The starting design was an antibody Fv set against a bacterial four helix bundle protein.

Target: MKLDEFGALIKANELFDLVVEDILALERSFGIRRLADQQVGTADFIAANIEEGYGRGSQRVYAQFLIIARGSAQETKGPYGRMKHWFSAEKIEARQSLCDEIIGILTATITTLKSK

Starting Fv: VH: QVQLVQSGAEVKKPGASVKVSCKASGYTFFDALLHWVRQAPGQGLEWMGRIDLDTGETKYAPRLQDRVTMTRDTSTSTVYMELSSLRSEDTAVYYCARTGRPRLEYWGQGTTVTVSS VL: DVVMTQSPLSLPVTLGQPASISCKSSQSLFLYKGINVLNWFQQRPGQSPRRLIYWASRRSSGVPDRFSGSGSGTDFTLKISRVEAEDVGVYYCMQGLEVPNTFGQGTRLEIK

Structures and effects on binding were all computed, not measured. Numbering runs sequentially along each chain; binder residues are marked VH or VL, and unmarked residues belong to the target.

VL covered a largely hydrophobic patch. VL Y32 lay against F16, V40, G41 and D44, hydrogen-bonding to the last, while VL I35 touched F16, VL L31 and VL V37 met L24, and VL W55 spanned D17, V20 and E21. Salt bridges joined VH D31 to R95, VH D54 to K91, VH K59 to E27, VH R101 to E14, and both VH R103 and VL R58 to D17.

## Mutant 1

VL Y32H/W55N was a far poorer predicted binder than the start. No reliable pose emerged, so new contacts could not be read. Shrinking two aromatics into more polar residues probably removed too much packing around F16, V20 and V40.

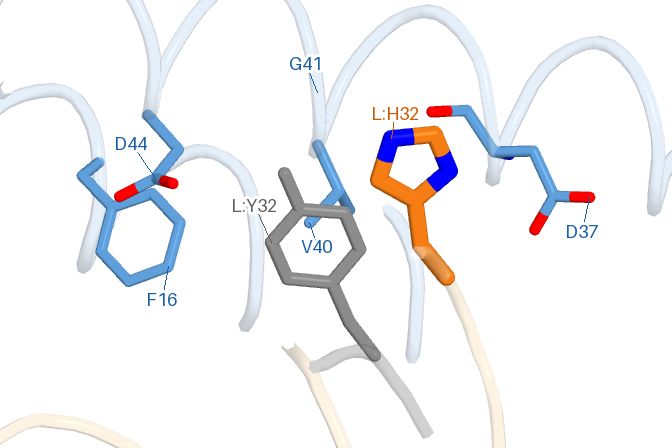
VL Y32H is shown near F16, V40, G41 and D44, with the old side chain gray, the new one orange and target residues blue. Each close-up shows one of several predicted models, with close polar atoms joined by dashes; the text counts only contacts that most of the models share.

## Mutant 2

VH T99D scored about level with the start, which remained the current lead. Neither side chain at this CDR-H3 position held a consistent target contact.

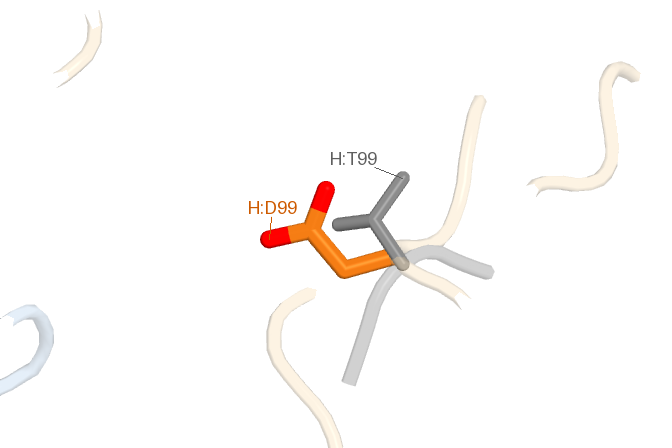
VH T99D is shown with no target residue near enough to draw.

## Mutant 3

VL L31F was superior by the score and became the current lead. In CDR-L1, leucine had reached only L24, whereas phenylalanine covered V20, I23, L24 and V40. The larger ring presumably filled this aliphatic patch more completely. VH D54 also gained packing against S88.

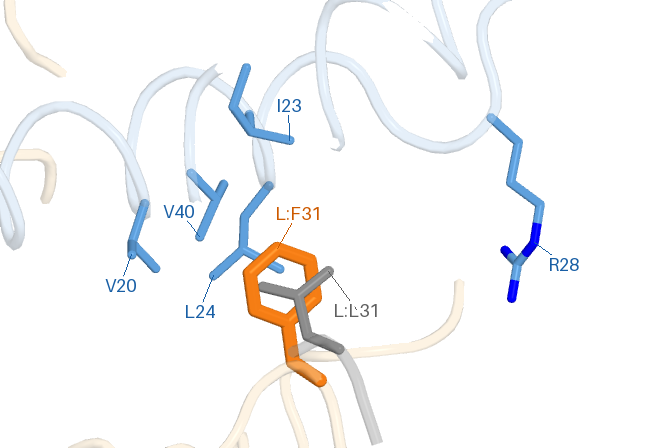
VL L31F is shown among V20, I23, L24 and V40.

## Mutant 4

VH D52N/L104D was expected to help, and both substitutions were carried forward. The contacts did not explain why. VH 52, in CDR-H2, only grazed A25 before and after, and VH 104, in CDR-H3, had no lasting contact. VH E57 even came close to the like-charged E27.

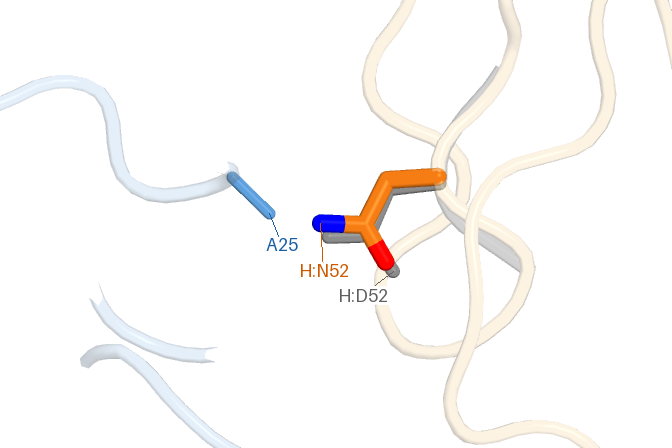
VH D52N is shown beside A25.

## Mutant 5

VH P102F/VL F31G was far less likely to bind, by the model, than the current lead. The proline had rested on D17 and E21 and the phenylalanine on the aliphatic patch, but the mutant could not be placed with confidence. Glycine may have left the patch uncovered, the new CDR-H3 ring may have crowded the helix, or both.

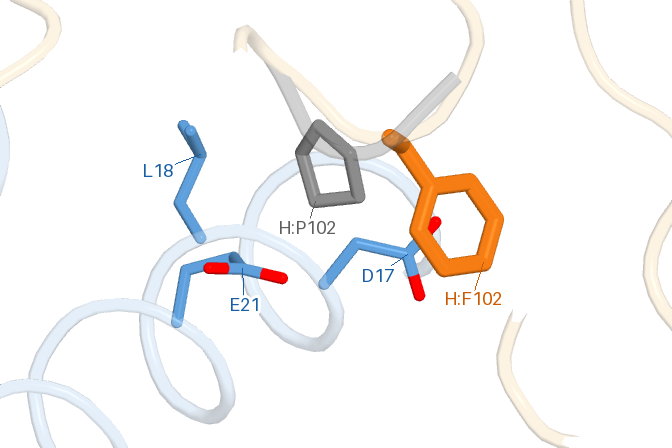
VH P102F is laid onto the earlier design's pose, near D17, L18 and E21.

## Mutant 6

VH T55I/VL A56G gave a better predicted binder and became the current lead. In CDR-H2, threonine had only brushed W86, while isoleucine settled against F87, a suitable partner for a nonpolar side chain. VL 56 made no steady contact either way. The new packing was a plausible cause, although neither substitution was tested alone.

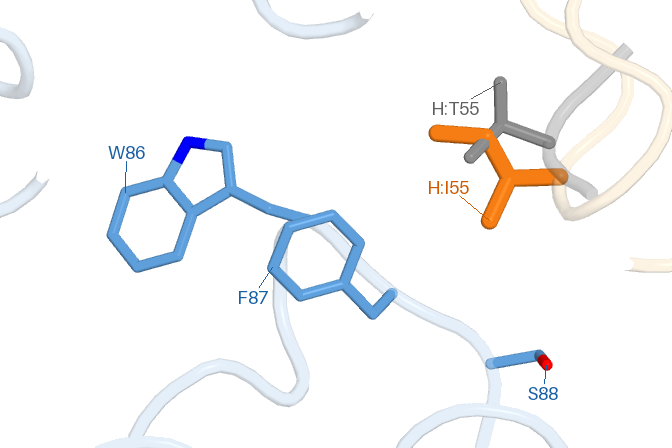
VH T55I is shown with W86, F87 and S88.

## Mutant 7

VL F31W was inferior by the score and was dropped. Tryptophan reached the same residues as phenylalanine, but VL V37 lost its contact with L24, and VH D31 approached the like-charged D22. The extra bulk may have disturbed neighbouring packing.

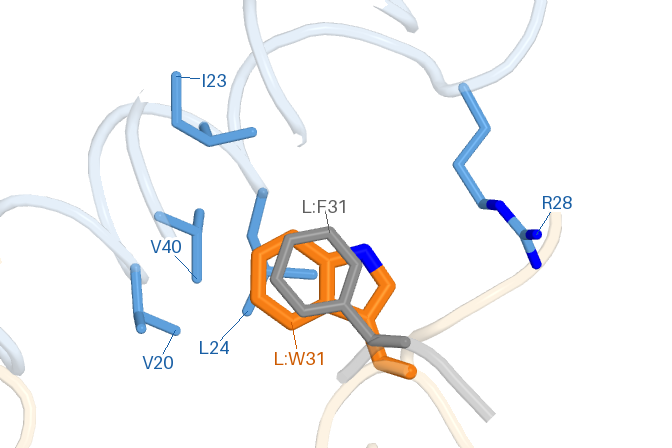
VL F31W is shown against V20, I23, L24 and V40.

## Mutant 8

VL Y32R/L97W was expected to hurt greatly. Arginine kept only the V40 contact, giving up F16, G41 and the hydrogen bond to D44. In CDR-L3, tryptophan still lay against R28 and added a backbone hydrogen bond to it. Losing the tyrosine's flat ring and hydroxyl therefore seemed the likelier cause.

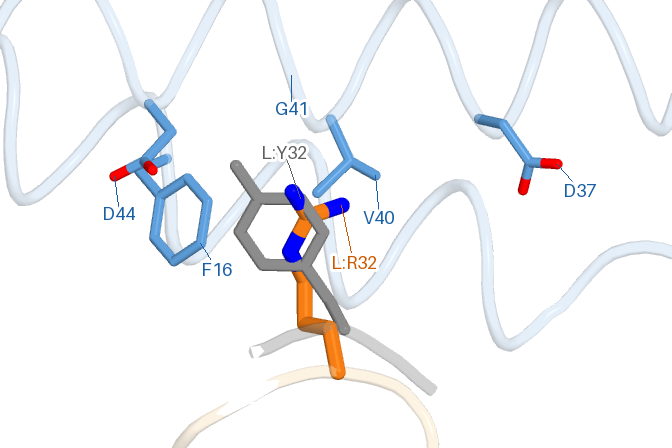
VL Y32R is shown near F16, D37, V40 and D44.

## Mutant 9

Predicted binding was essentially unchanged by VH P102T, which was not kept. Threonine preserved the packing against D17 and E21 and added a backbone hydrogen bond to E21, suggesting that another compact residue could fit here.

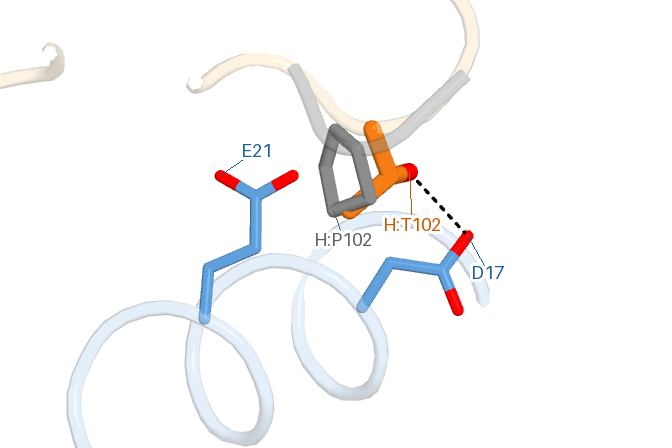
VH P102T is shown beside D17 and E21.

## Mutant 10

VH L33I/VL F31L made a poorer predicted binder. Leucine at VL 31 again reached only L24, and VL I35 lost a contact with V20. In CDR-H1, isoleucine merely skimmed A25, where leucine had packed. Thinner hydrophobic contact at either site could have been responsible.

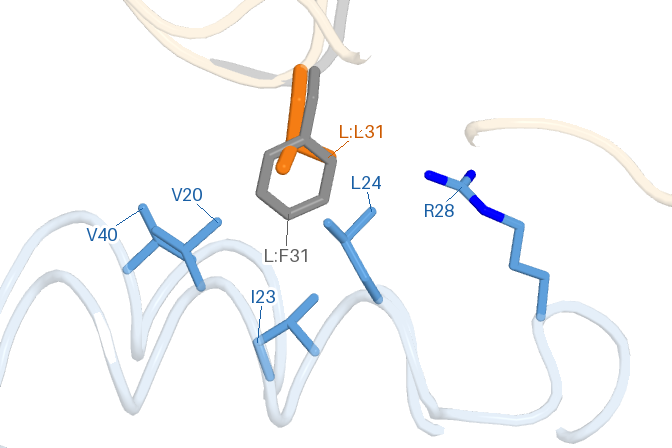
VL F31L is shown with V20, I23, L24 and V40.

## Mutant 11

By the model, VH L33W/VL V37D was less likely to bind. Tryptophan stayed against A25, but VH R50 lost its hydrogen bond to that residue's backbone. Aspartate scarcely reached L24, which valine had covered. A charge beside this hydrophobic residue was probably unfavourable, though its share could not be separated.

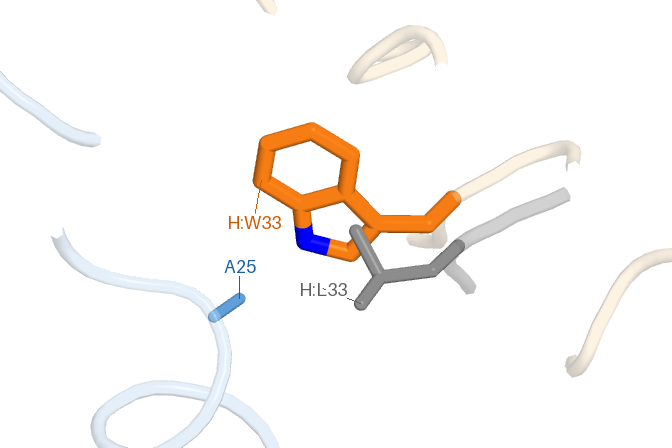
VH L33W is shown next to A25.

## Mutant 12

VH D31N/R101G scored on a par with the current lead and was not adopted. The salt bridges to R95 and E14 disappeared, as did the packing of VH F30 against E90, K91 and A94. Asparagine made a backbone hydrogen bond to K91, and glycine grazed E21. The lost contacts apparently contributed little, or their loss was offset.

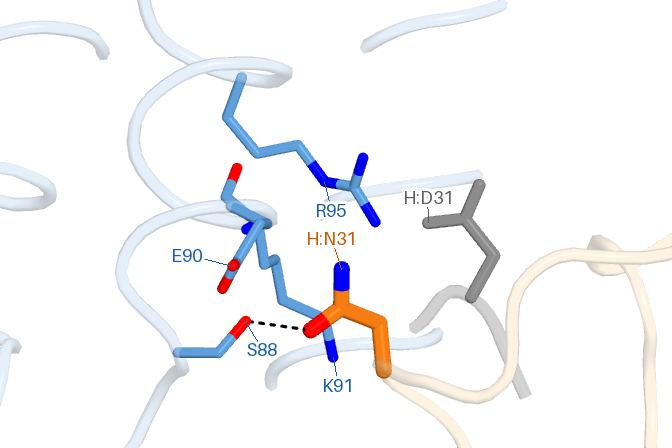
VH D31N is shown near S88, E90, K91 and R95.

## Mutant 13

VH A32N was expected neither to help nor to hurt, so the current lead stood. Alanine in CDR-H1 had no regular target contact, and asparagine made only a glancing one with E21.

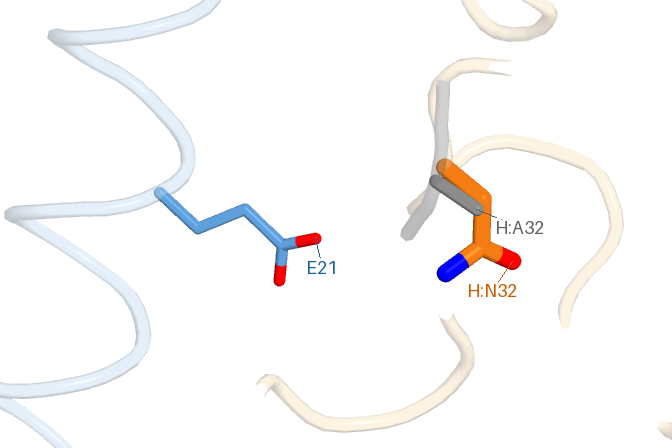
VH A32N is shown beside E21.

## Mutant 14

VL F31M/I35F was far inferior by the score. Methionine held V20 and L24 but lost I23 and V40, while phenylalanine at VL 35 kept F16 and lost V20. VL R58 gained a contact with F16. Both replacements were hydrophobic, which suggested that shape mattered as well as polarity.

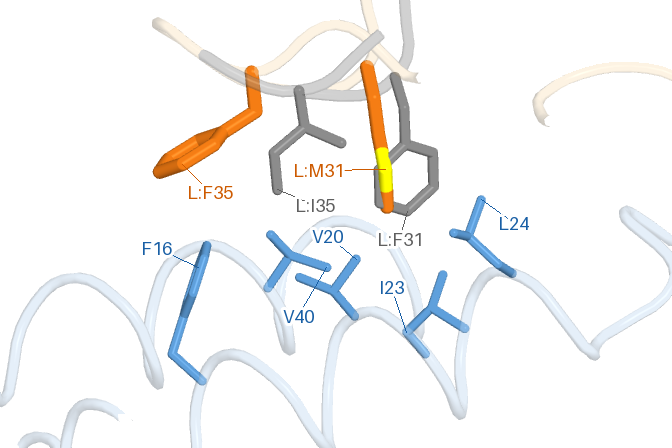
VL F31M/I35F is shown with F16, V20, I23, L24 and V40.

## Mutant 15

VH I55L/VL E98L was a comparable predicted binder and was not retained. Leucine at VH 55 extended the F87 contact to W86 and S88, while VL 98, in CDR-L3, lost its salt bridge to R28. The effects may have cancelled, or both may have been small.

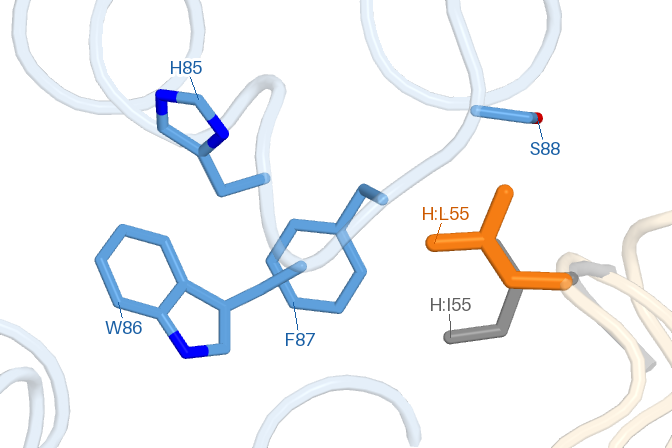
VH I55L is shown along H85, W86, F87 and S88.

## Mutant 16

With VH F30Y/VL I35N, modelled binding became far less likely. Tyrosine only brushed K91, where phenylalanine had lain against E90, K91 and A94. Asparagine lost V20 and hardly met F16. Because mutant 12 had shed the same VH F30 contacts without a net penalty, the polar residue at VL 35 was the stronger suspect, though it was not isolated.

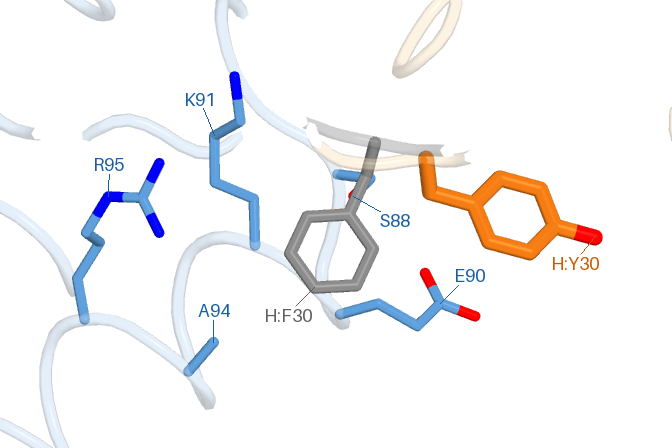
VH F30Y is shown near E90, K91, A94 and R95.

## The resulting design

The best design overall was mutant 6, carrying VH D52N/T55I/L104D and VL L31F/A56G. It was a far better predicted binder than the start, with a confidently modelled interface.

Final Fv: VH: QVQLVQSGAEVKKPGASVKVSCKASGYTFFDALLHWVRQAPGQGLEWMGRINLDIGETKYAPRLQDRVTMTRDTSTSTVYMELSSLRSEDTAVYYCARTGRPRDEYWGQGTTVTVSS VL: DVVMTQSPLSLPVTLGQPASISCKSSQSLFFYKGINVLNWFQQRPGQSPRRLIYWGSRRSSGVPDRFSGSGSGTDFTLKISRVEAEDVGVYYCMQGLEVPNTFGQGTRLEIK

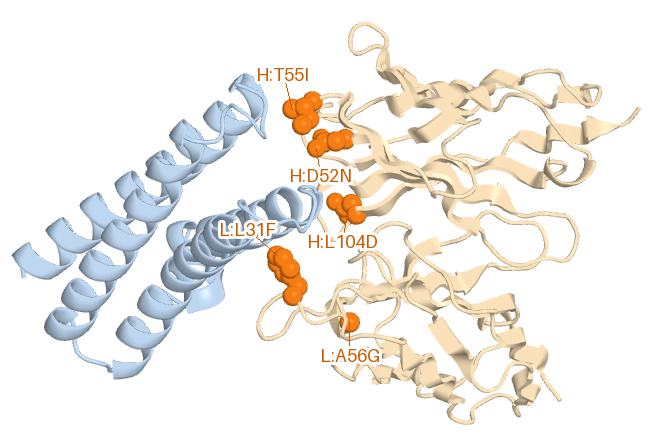
The whole final complex is shown with the target pale blue, the binder pale orange and side chains that differ from the start as orange spheres.

The predictions favoured a closely fitted, hydrophobic CDR-L1 over F16, V20, I23, L24 and V40. The clearest preference was for phenylalanine at VL 31, where leucine reached less of the patch and tryptophan appeared too bulky. Paired substitutions suggested keeping tyrosine at VL 32 for its packing and its hydrogen bond to D44, branched aliphatic residues at VL 35 and VL 37, and tryptophan at VL 55 in CDR-L2.

On VH, the favoured pattern, less firmly established, was isoleucine or leucine at VH 55 against F87, leucine at VH 33 against A25, and compact proline or threonine at VH 102. The salt bridges from VH D54, VH K59 and VL R58 persisted but were never tested, while those to E14, R28 and R95 could be lost with little net predicted change. The changes to avoid were chiefly those that shrank, overfilled or added polarity to the VL surface covering the target's hydrophobic patch.